Side-chain substitutions in a minibinder against CyaY

The target is the iron-sulfur cluster assembly protein CyaY from Ralstonia nicotianae.

Target sequence: MPPLTESEFLALADAELGRIERTVERAADEVDADIEIGRVGNVLTLEFDDGSKIIINSQTPMQELWVAARAGGFHFRRNDGRWVDTRSGEELYVALSRYVSQQSEVDVTLVAD

Starting binder sequence: MLKIMKEIKNKEFKTEEEAIKALEELLEKLKELKEKVKNNKKAYLLTKDMIEFLEASIEAVEGSEHFNAIVKSVMSILIDAYKVIEEELQ

In silico complex, binder last:
Amino acid sequence: MPPLTESEFLALADAELGRIERTVERAADEVDADIEIGRVGNVLTLEFDDGSKIIINSQTPMQELWVAARAGGFHFRRNDGRWVDTRSGEELYVALSRYVSQQSEVDVTLVAD
Amino acid sequence: MLKIMKEIKNKEFKTEEEAIKALEELLEKLKELKEKVKNNKKAYLLTKDMIEFLEASIEAVEGSEHFNAIVKSVMSILIDAYKVIEEELQ
Repeated sequence: MPPLTESEFLALADAELGRIERTVERAADEVDADIEIGRVGNVLTLEFDDGSKIIINSQTPMQELWVAARAGGFHFRRNDGRWVDTRSGEELYVALSRYVSQQSEVDVTLVAD
Repeated sequence: MLKIMKEIKNKEFKTEEEAIKALEELLEKLKELKEKVKNNKKAYLLTKDMIEFLEASIEAVEGSEHFNAIVKSVMSILIDAYKVIEEELQ
């Protein structure tokens, strides 16, 4: 497949950060979890009740999303319309569900629409 | 640079203030690197993104109960990015 242009990547990454934000808001409401969401440019921050955070940003030269969570530092790359962990191959929302559940201390399932 | 990043990743900071100081010192080194690589577009943009990520990470460490865990996670990402910069400059 041809590589994404810089403009195409920026659009897809921006859309994905927005989708993460909406999905976390919805899932947190469903389980009555308190997750504070902030976004500045290409950086999305989730803050949990214990003061811990998850930091998500897009990275244009590598065409990746970077995620720093208590569980570790992870890289996601777009493959066939999905974002997958570059090492494990795990799908983004499966991974995020685990990171968010760990830091919110309740089971939170993130399903992108 | 890589040696310094690995030392930060592997250190258990006693206080968040010590962690923030180490990250701020790294931030200054990344700003110096950014100027050194300004004529290589990929290295320059990657360094710029590392700086923005580190700035957000310093804010995340402040007031965090789990600041050592987040420092380790952040440094893992930055080390991987720095290795790409090294390859680009060869």

All structures and binding effects described here are predicted by computation, not measured in a laboratory.

Relative to the starting design, H66F leaves the predicted association with the target about the same. The binder's loop residue His66 hydrogen-bonds to target Asp50 and Arg70. Phenylalanine loses these bonds but still rests against both residues and Ser52, which suggests that the bonds are dispensable. The starting design remains the current lead.

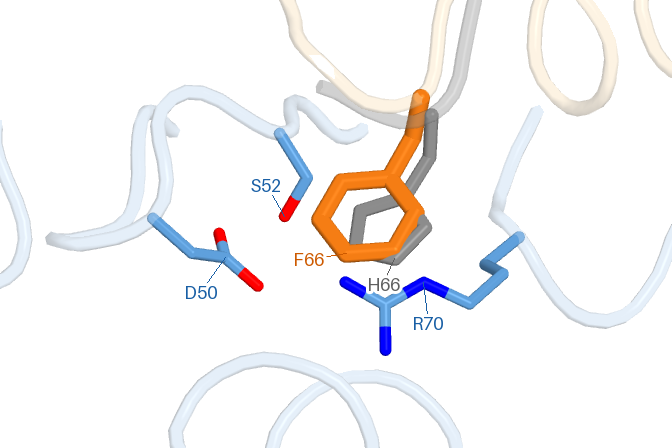
H66F is shown with the old side chain in gray, the new one in orange, and target Asp50, Ser52 and Arg70 in blue. In every panel, a dashed line is a polar contact in that particular model; the description keeps to bonds found in a majority of the models.

The mutant D49A/S64N is predicted to be roughly affinity-neutral and is not kept. In binder helix 3, alanine gives up most of Asp49's contact with target Gln59, while Asn64 in the loop gains a hydrogen bond to the backbone of target Gly51. Small gains and losses may cancel.

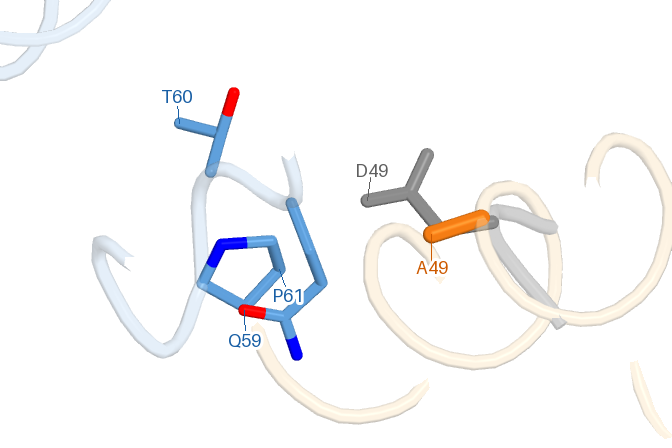
D49A is shown with target Gln59, Thr60 and Pro61.

With S73L, modelled binding drops sharply. Ser73, in binder helix 4, lies against target Ala68 and Gly72 and hydrogen-bonds to the backbone of target Ala69 and Gly72. Leucine yields no reliable bound arrangement, probably because it lacks the hydroxyl and is too large to sit so near the target's main chain.

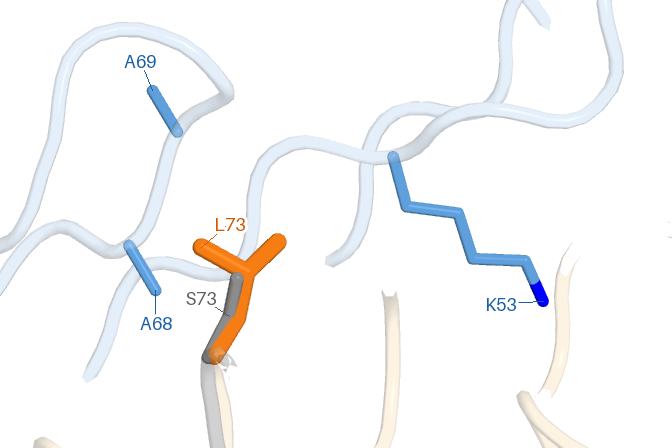
S73L is shown with target Lys53, Ala68 and Ala69, the old binder overlaid on the new pose.

Compared with the current lead, E59Y/S73F greatly weakens the predicted association, and the binder cannot be placed with confidence. Glu59 in helix 3 ordinarily has a backbone hydrogen bond with target Lys53. Bulk at binder position 73 is again a likely cause, although the tyrosine may contribute.

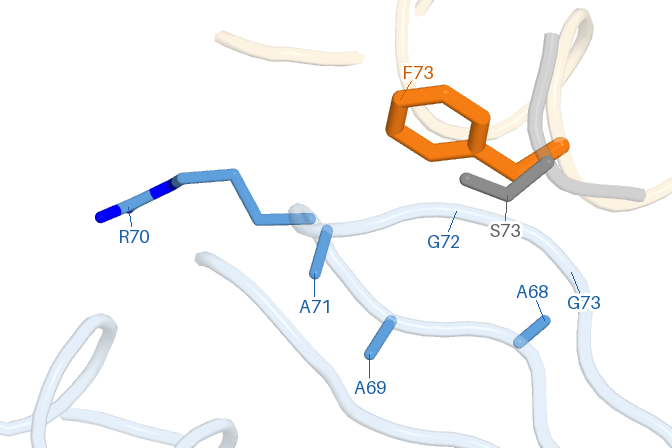
S73F appears beside target Ala68 through Gly73.

D49A/I70F is computed to be strongly affinity-enhancing and becomes the current lead. Binder position 49 shifts its contact from target Gln59 to Pro61. In helix 4, Phe70 keeps isoleucine's contact with target Ala68 and also reaches Ile55, while binder Glu62 and Glu65 gain backbone hydrogen bonds with target Lys53 and Asp50, respectively. Since the earlier mutant containing D49A is neutral, the ring's wider nonpolar coverage is the likelier cause, but neither substitution is tested alone.

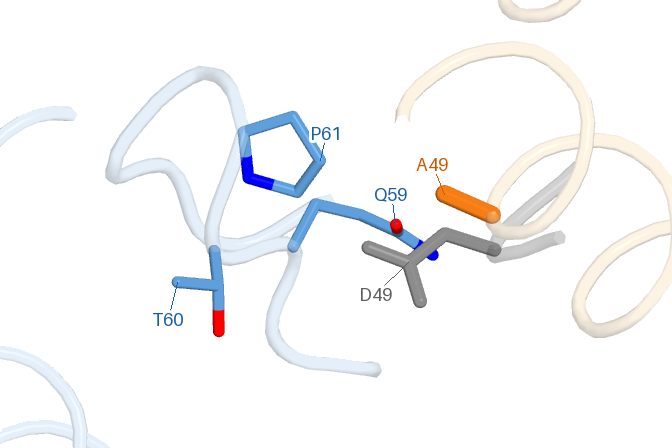
D49A appears beside target Gln59, Thr60 and Pro61.

With S73A/V84K, predicted binding falls. Binder Ala73 still fits against target Ala68 and Gly72 but cannot make serine's hydrogen bonds. Further along helix 4, Lys84 retains valine's contact with target Met62, bringing a charge near a nonpolar side chain. Either change could account for the loss.

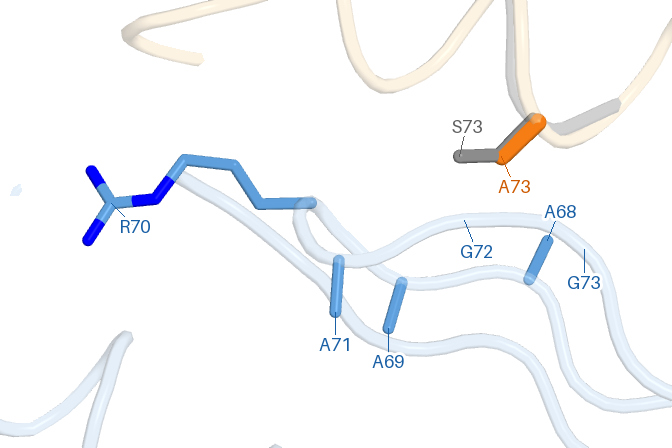
S73A is shown with target Ala68 through Gly73.

Against the current lead, L46V/A49S weakens the modelled association. Leu46 in helix 3 touches target Pro61, Met62 and Trp66, whereas the shorter valine reaches only Met62. Binder Ser49 exchanges contact with target Pro61 for hydrogen bonding to Gln59. The new polar bonds apparently do not repay the lost nonpolar contact.

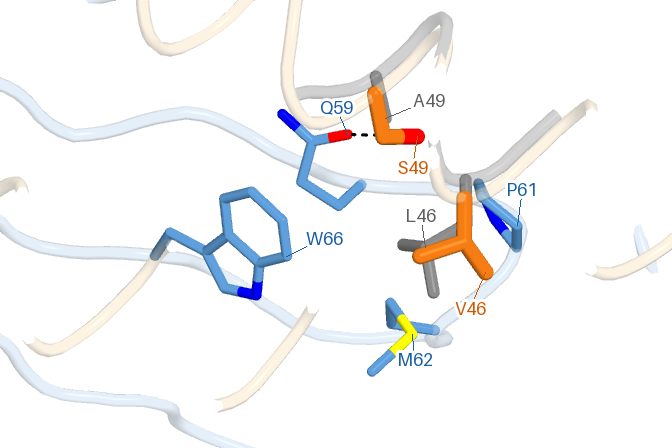
L46V/A49S is shown with target Gln59, Pro61, Met62 and Trp66.

F53M is predicted to be slightly affinity-enhancing and is carried forward. In helix 3, methionine keeps phenylalanine's contact with target Trp66 and trades Ile55 for Asn57. Binder Ala56 now meets target Ile55, binder Ala49 replaces Leu46 against target Trp66, and binder Lys41 forms a salt bridge with target Glu6. The flexible side chain may let the helix settle a little differently.

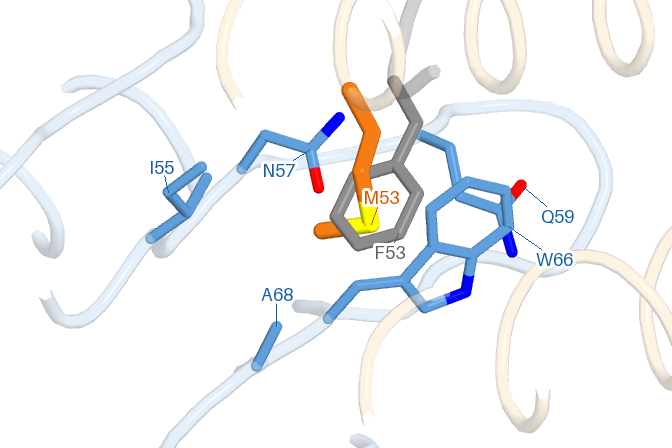
F53M is shown among target Ile55, Asn57, Gln59, Trp66 and Ala68.

On introducing G63Q/E65H, computed binding drops. In the binder loop, Gln63 adds a hydrogen bond to target Lys53, but His65 loses Glu65's main-chain hydrogen bond with target Asp50. Removing the like charge beside Asp50 ought to help, so the cost may lie in a loop shape altered by losing that bond or the flexible glycine.

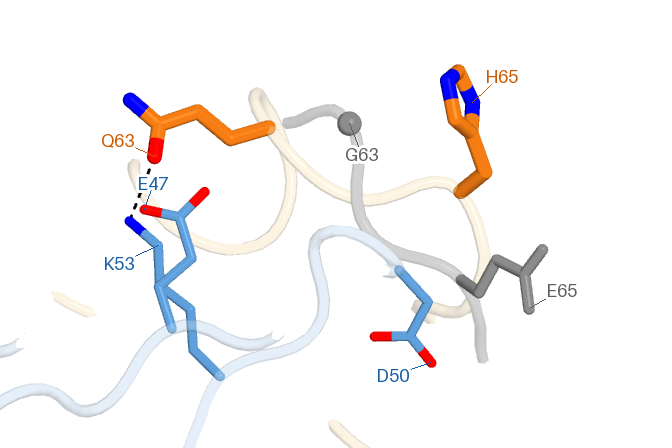
G63Q/E65H is shown with target Glu47, Asp50 and Lys53.

Relative to the current lead, S73L/D80T severely weakens the predicted association, leaving no trustworthy model of the complex. The substitutions remove the binder's Ser73 hydroxyl and its Asp80 carboxylate, which engages target His75 and Arg87 from helix 4. S73L alone is similarly damaging, so threonine's effect cannot be judged.

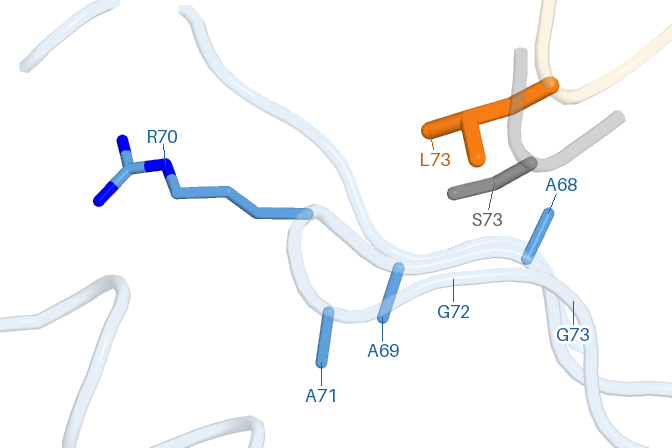
S73L appears beside target Ala68 through Gly73.

D80Q is modelled as about affinity-neutral and is not adopted. Glutamine preserves the hydrogen bond and packing with target His75 but forfeits the salt bridge to Arg87. The charge thus seems inessential, although new contacts, such as binder Ile77 with target His75, may compensate.

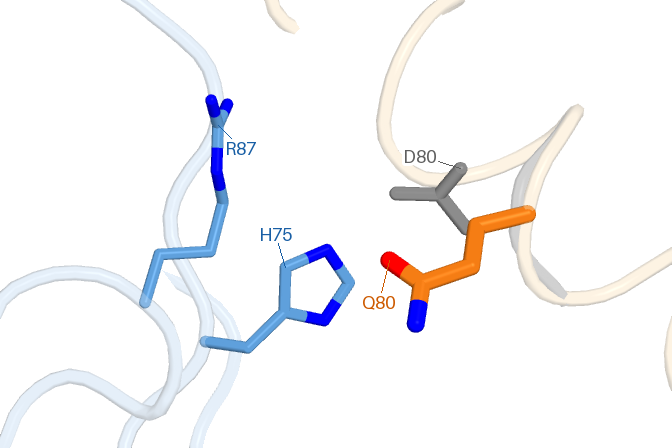
D80Q is shown with target His75 and Arg87.

With A49H/S64Q, predicted binding declines. Binder His49 lies against target Gln59 and Pro61 in place of alanine's contact with Trp66. Binder Gln64 meets target Ser52 more fully than serine does, but backbone hydrogen bonds with target Asp50 and Lys53 disappear. The larger side chains may nudge the helix and loop out of position.

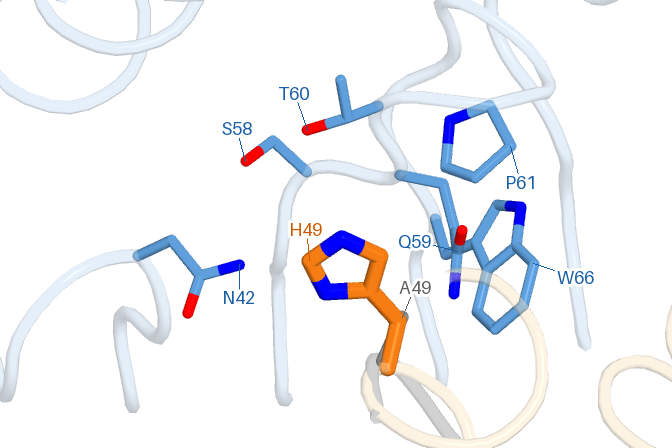
A49H is shown near target Gln59, Pro61 and Trp66.

Compared with the current lead, M50F greatly weakens the computed association. Met50 in helix 3 only grazes target Trp66, and phenylalanine only grazes Gln59, so direct contacts do not explain the size of the effect. Binder Lys41, Leu45 and Ala49 all lose target contacts, hinting that the ring disturbs how the helix is seated.

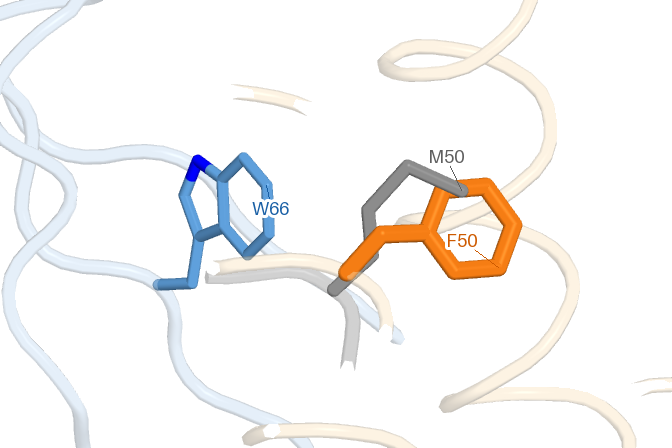
M50F is shown with target Trp66.

M53F/S73A is predicted to be affinity-reducing. Restoring binder Phe53 regains its contact with target Ile55, while the salt bridge to target Glu6 is lost. Binder Ala73 again lacks the hydrogen bonds to the target backbone. Reversing the slight gain from methionine probably explains only part of the drop, which points to a role for the hydroxyl.

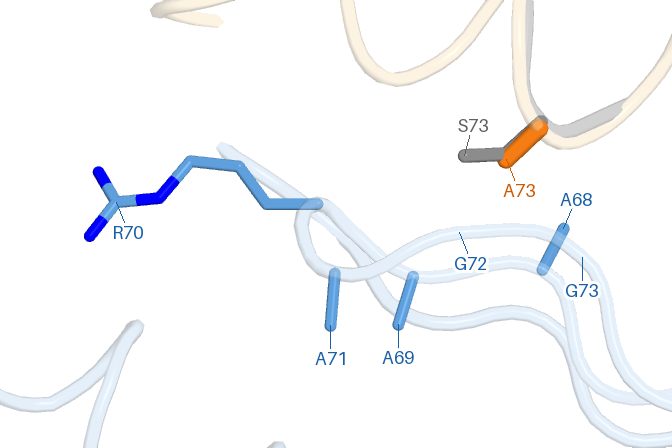
S73A appears beside target Ala68 through Gly73.

With E52Q/S64N, modelled binding rises slightly, and this mutant becomes the current lead. Both original residues scarcely reach the target. Gln52 in helix 3 now hydrogen-bonds to target Asn42 and leans on Val43, while binder Asn64 settles against target Gly51 and Ser52. Neutral amides seem to suit these largely polar sites, though their separate contributions are unresolved.

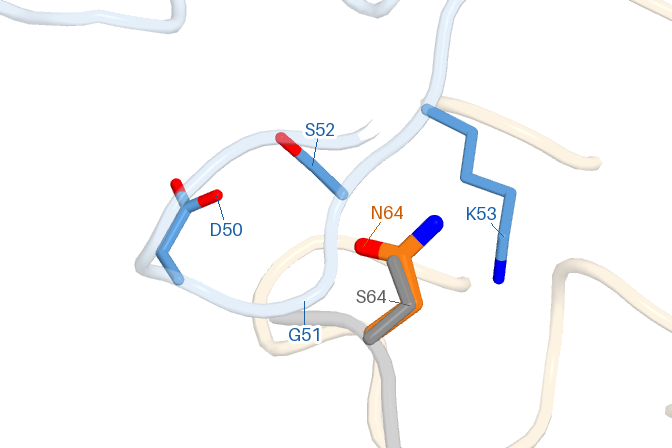
S64N is shown with target Asp50, Gly51, Ser52 and Lys53.

Against the current lead, A60F/I77F drastically weakens the predicted association, and no dependable binding mode emerges. Ala60 in helix 3 normally sits against target Lys53, and Ile77 in helix 4 nestles among target Trp66, Ala68 and Gly73. One or both sites probably lack room for a ring.

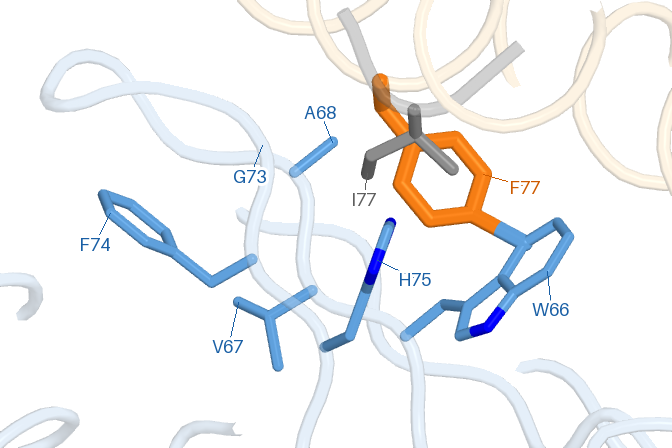
I77F is shown near target Trp66, Ala68, Gly73 and His75.

G63T/S73L is computed to be strongly affinity-reducing, with no well-defined complex. Threonine may restrict the binder loop at Gly63, which hardly contacts the target. Leucine in place of the hydrogen-bonded Ser73 is likely enough to explain the loss, as it is damaging on its own.

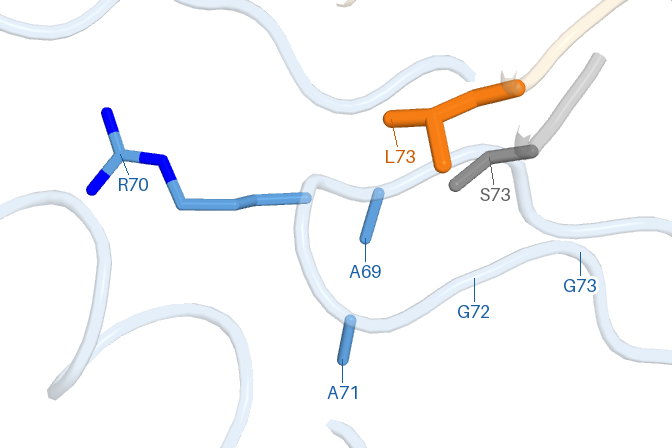
S73L is shown with target Ala69 through Gly73.

The best design overall carries D49A/E52Q/F53M/S64N/I70F. It is predicted to bind far better than the starting design, and its interface is modelled with confidence.

Final binder sequence: MLKIMKEIKNKEFKTEEEAIKALEELLEKLKELKEKVKNNKKAYLLTKAMIQMLEASIEAVEGNEHFNAFVKSVMSILIDAYKVIEEELQ

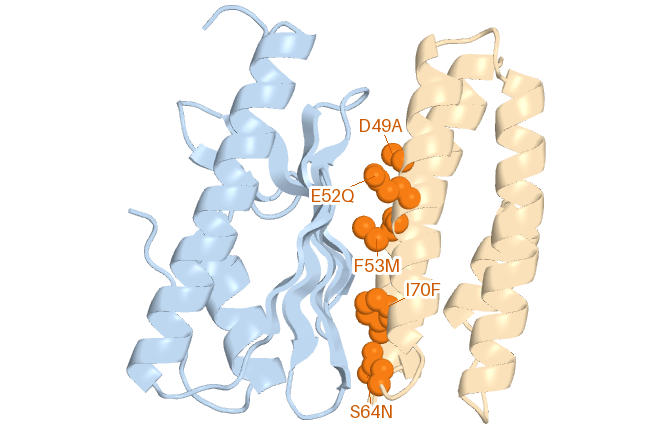
The final complex is shown with the target in pale blue, the binder in pale orange, and the side chains changed from the start as orange spheres.

The predictions favor a binder that covers target Ile55, Trp66 and Ala68, along with Pro61 and Met62, using well-fitted nonpolar side chains. On the binder these include Leu46, a small Ala49, Met53 by a slight margin over phenylalanine, an aromatic Phe70, and Ile77. The large predicted gain comes with Ala49 and Phe70 together.

Among the binder's polar positions, the clearest preference is for Ser73, small enough to approach the target backbone at Ala69 and Gly72 and able to hydrogen-bond to it. Amides at binder positions 52 and 64 are mildly favored as a pair, and a loop that keeps its main-chain bond with target Asp50 appears useful. Binder position 66 tolerates phenylalanine, and position 80 tolerates glutamine.

The predictions weigh most heavily against bulk at binder position 73, phenylalanine at 50, and phenylalanines at 60 and 77 together. They also disfavor trading nonpolar contact around binder positions 46 and 49 for added hydrogen bonds.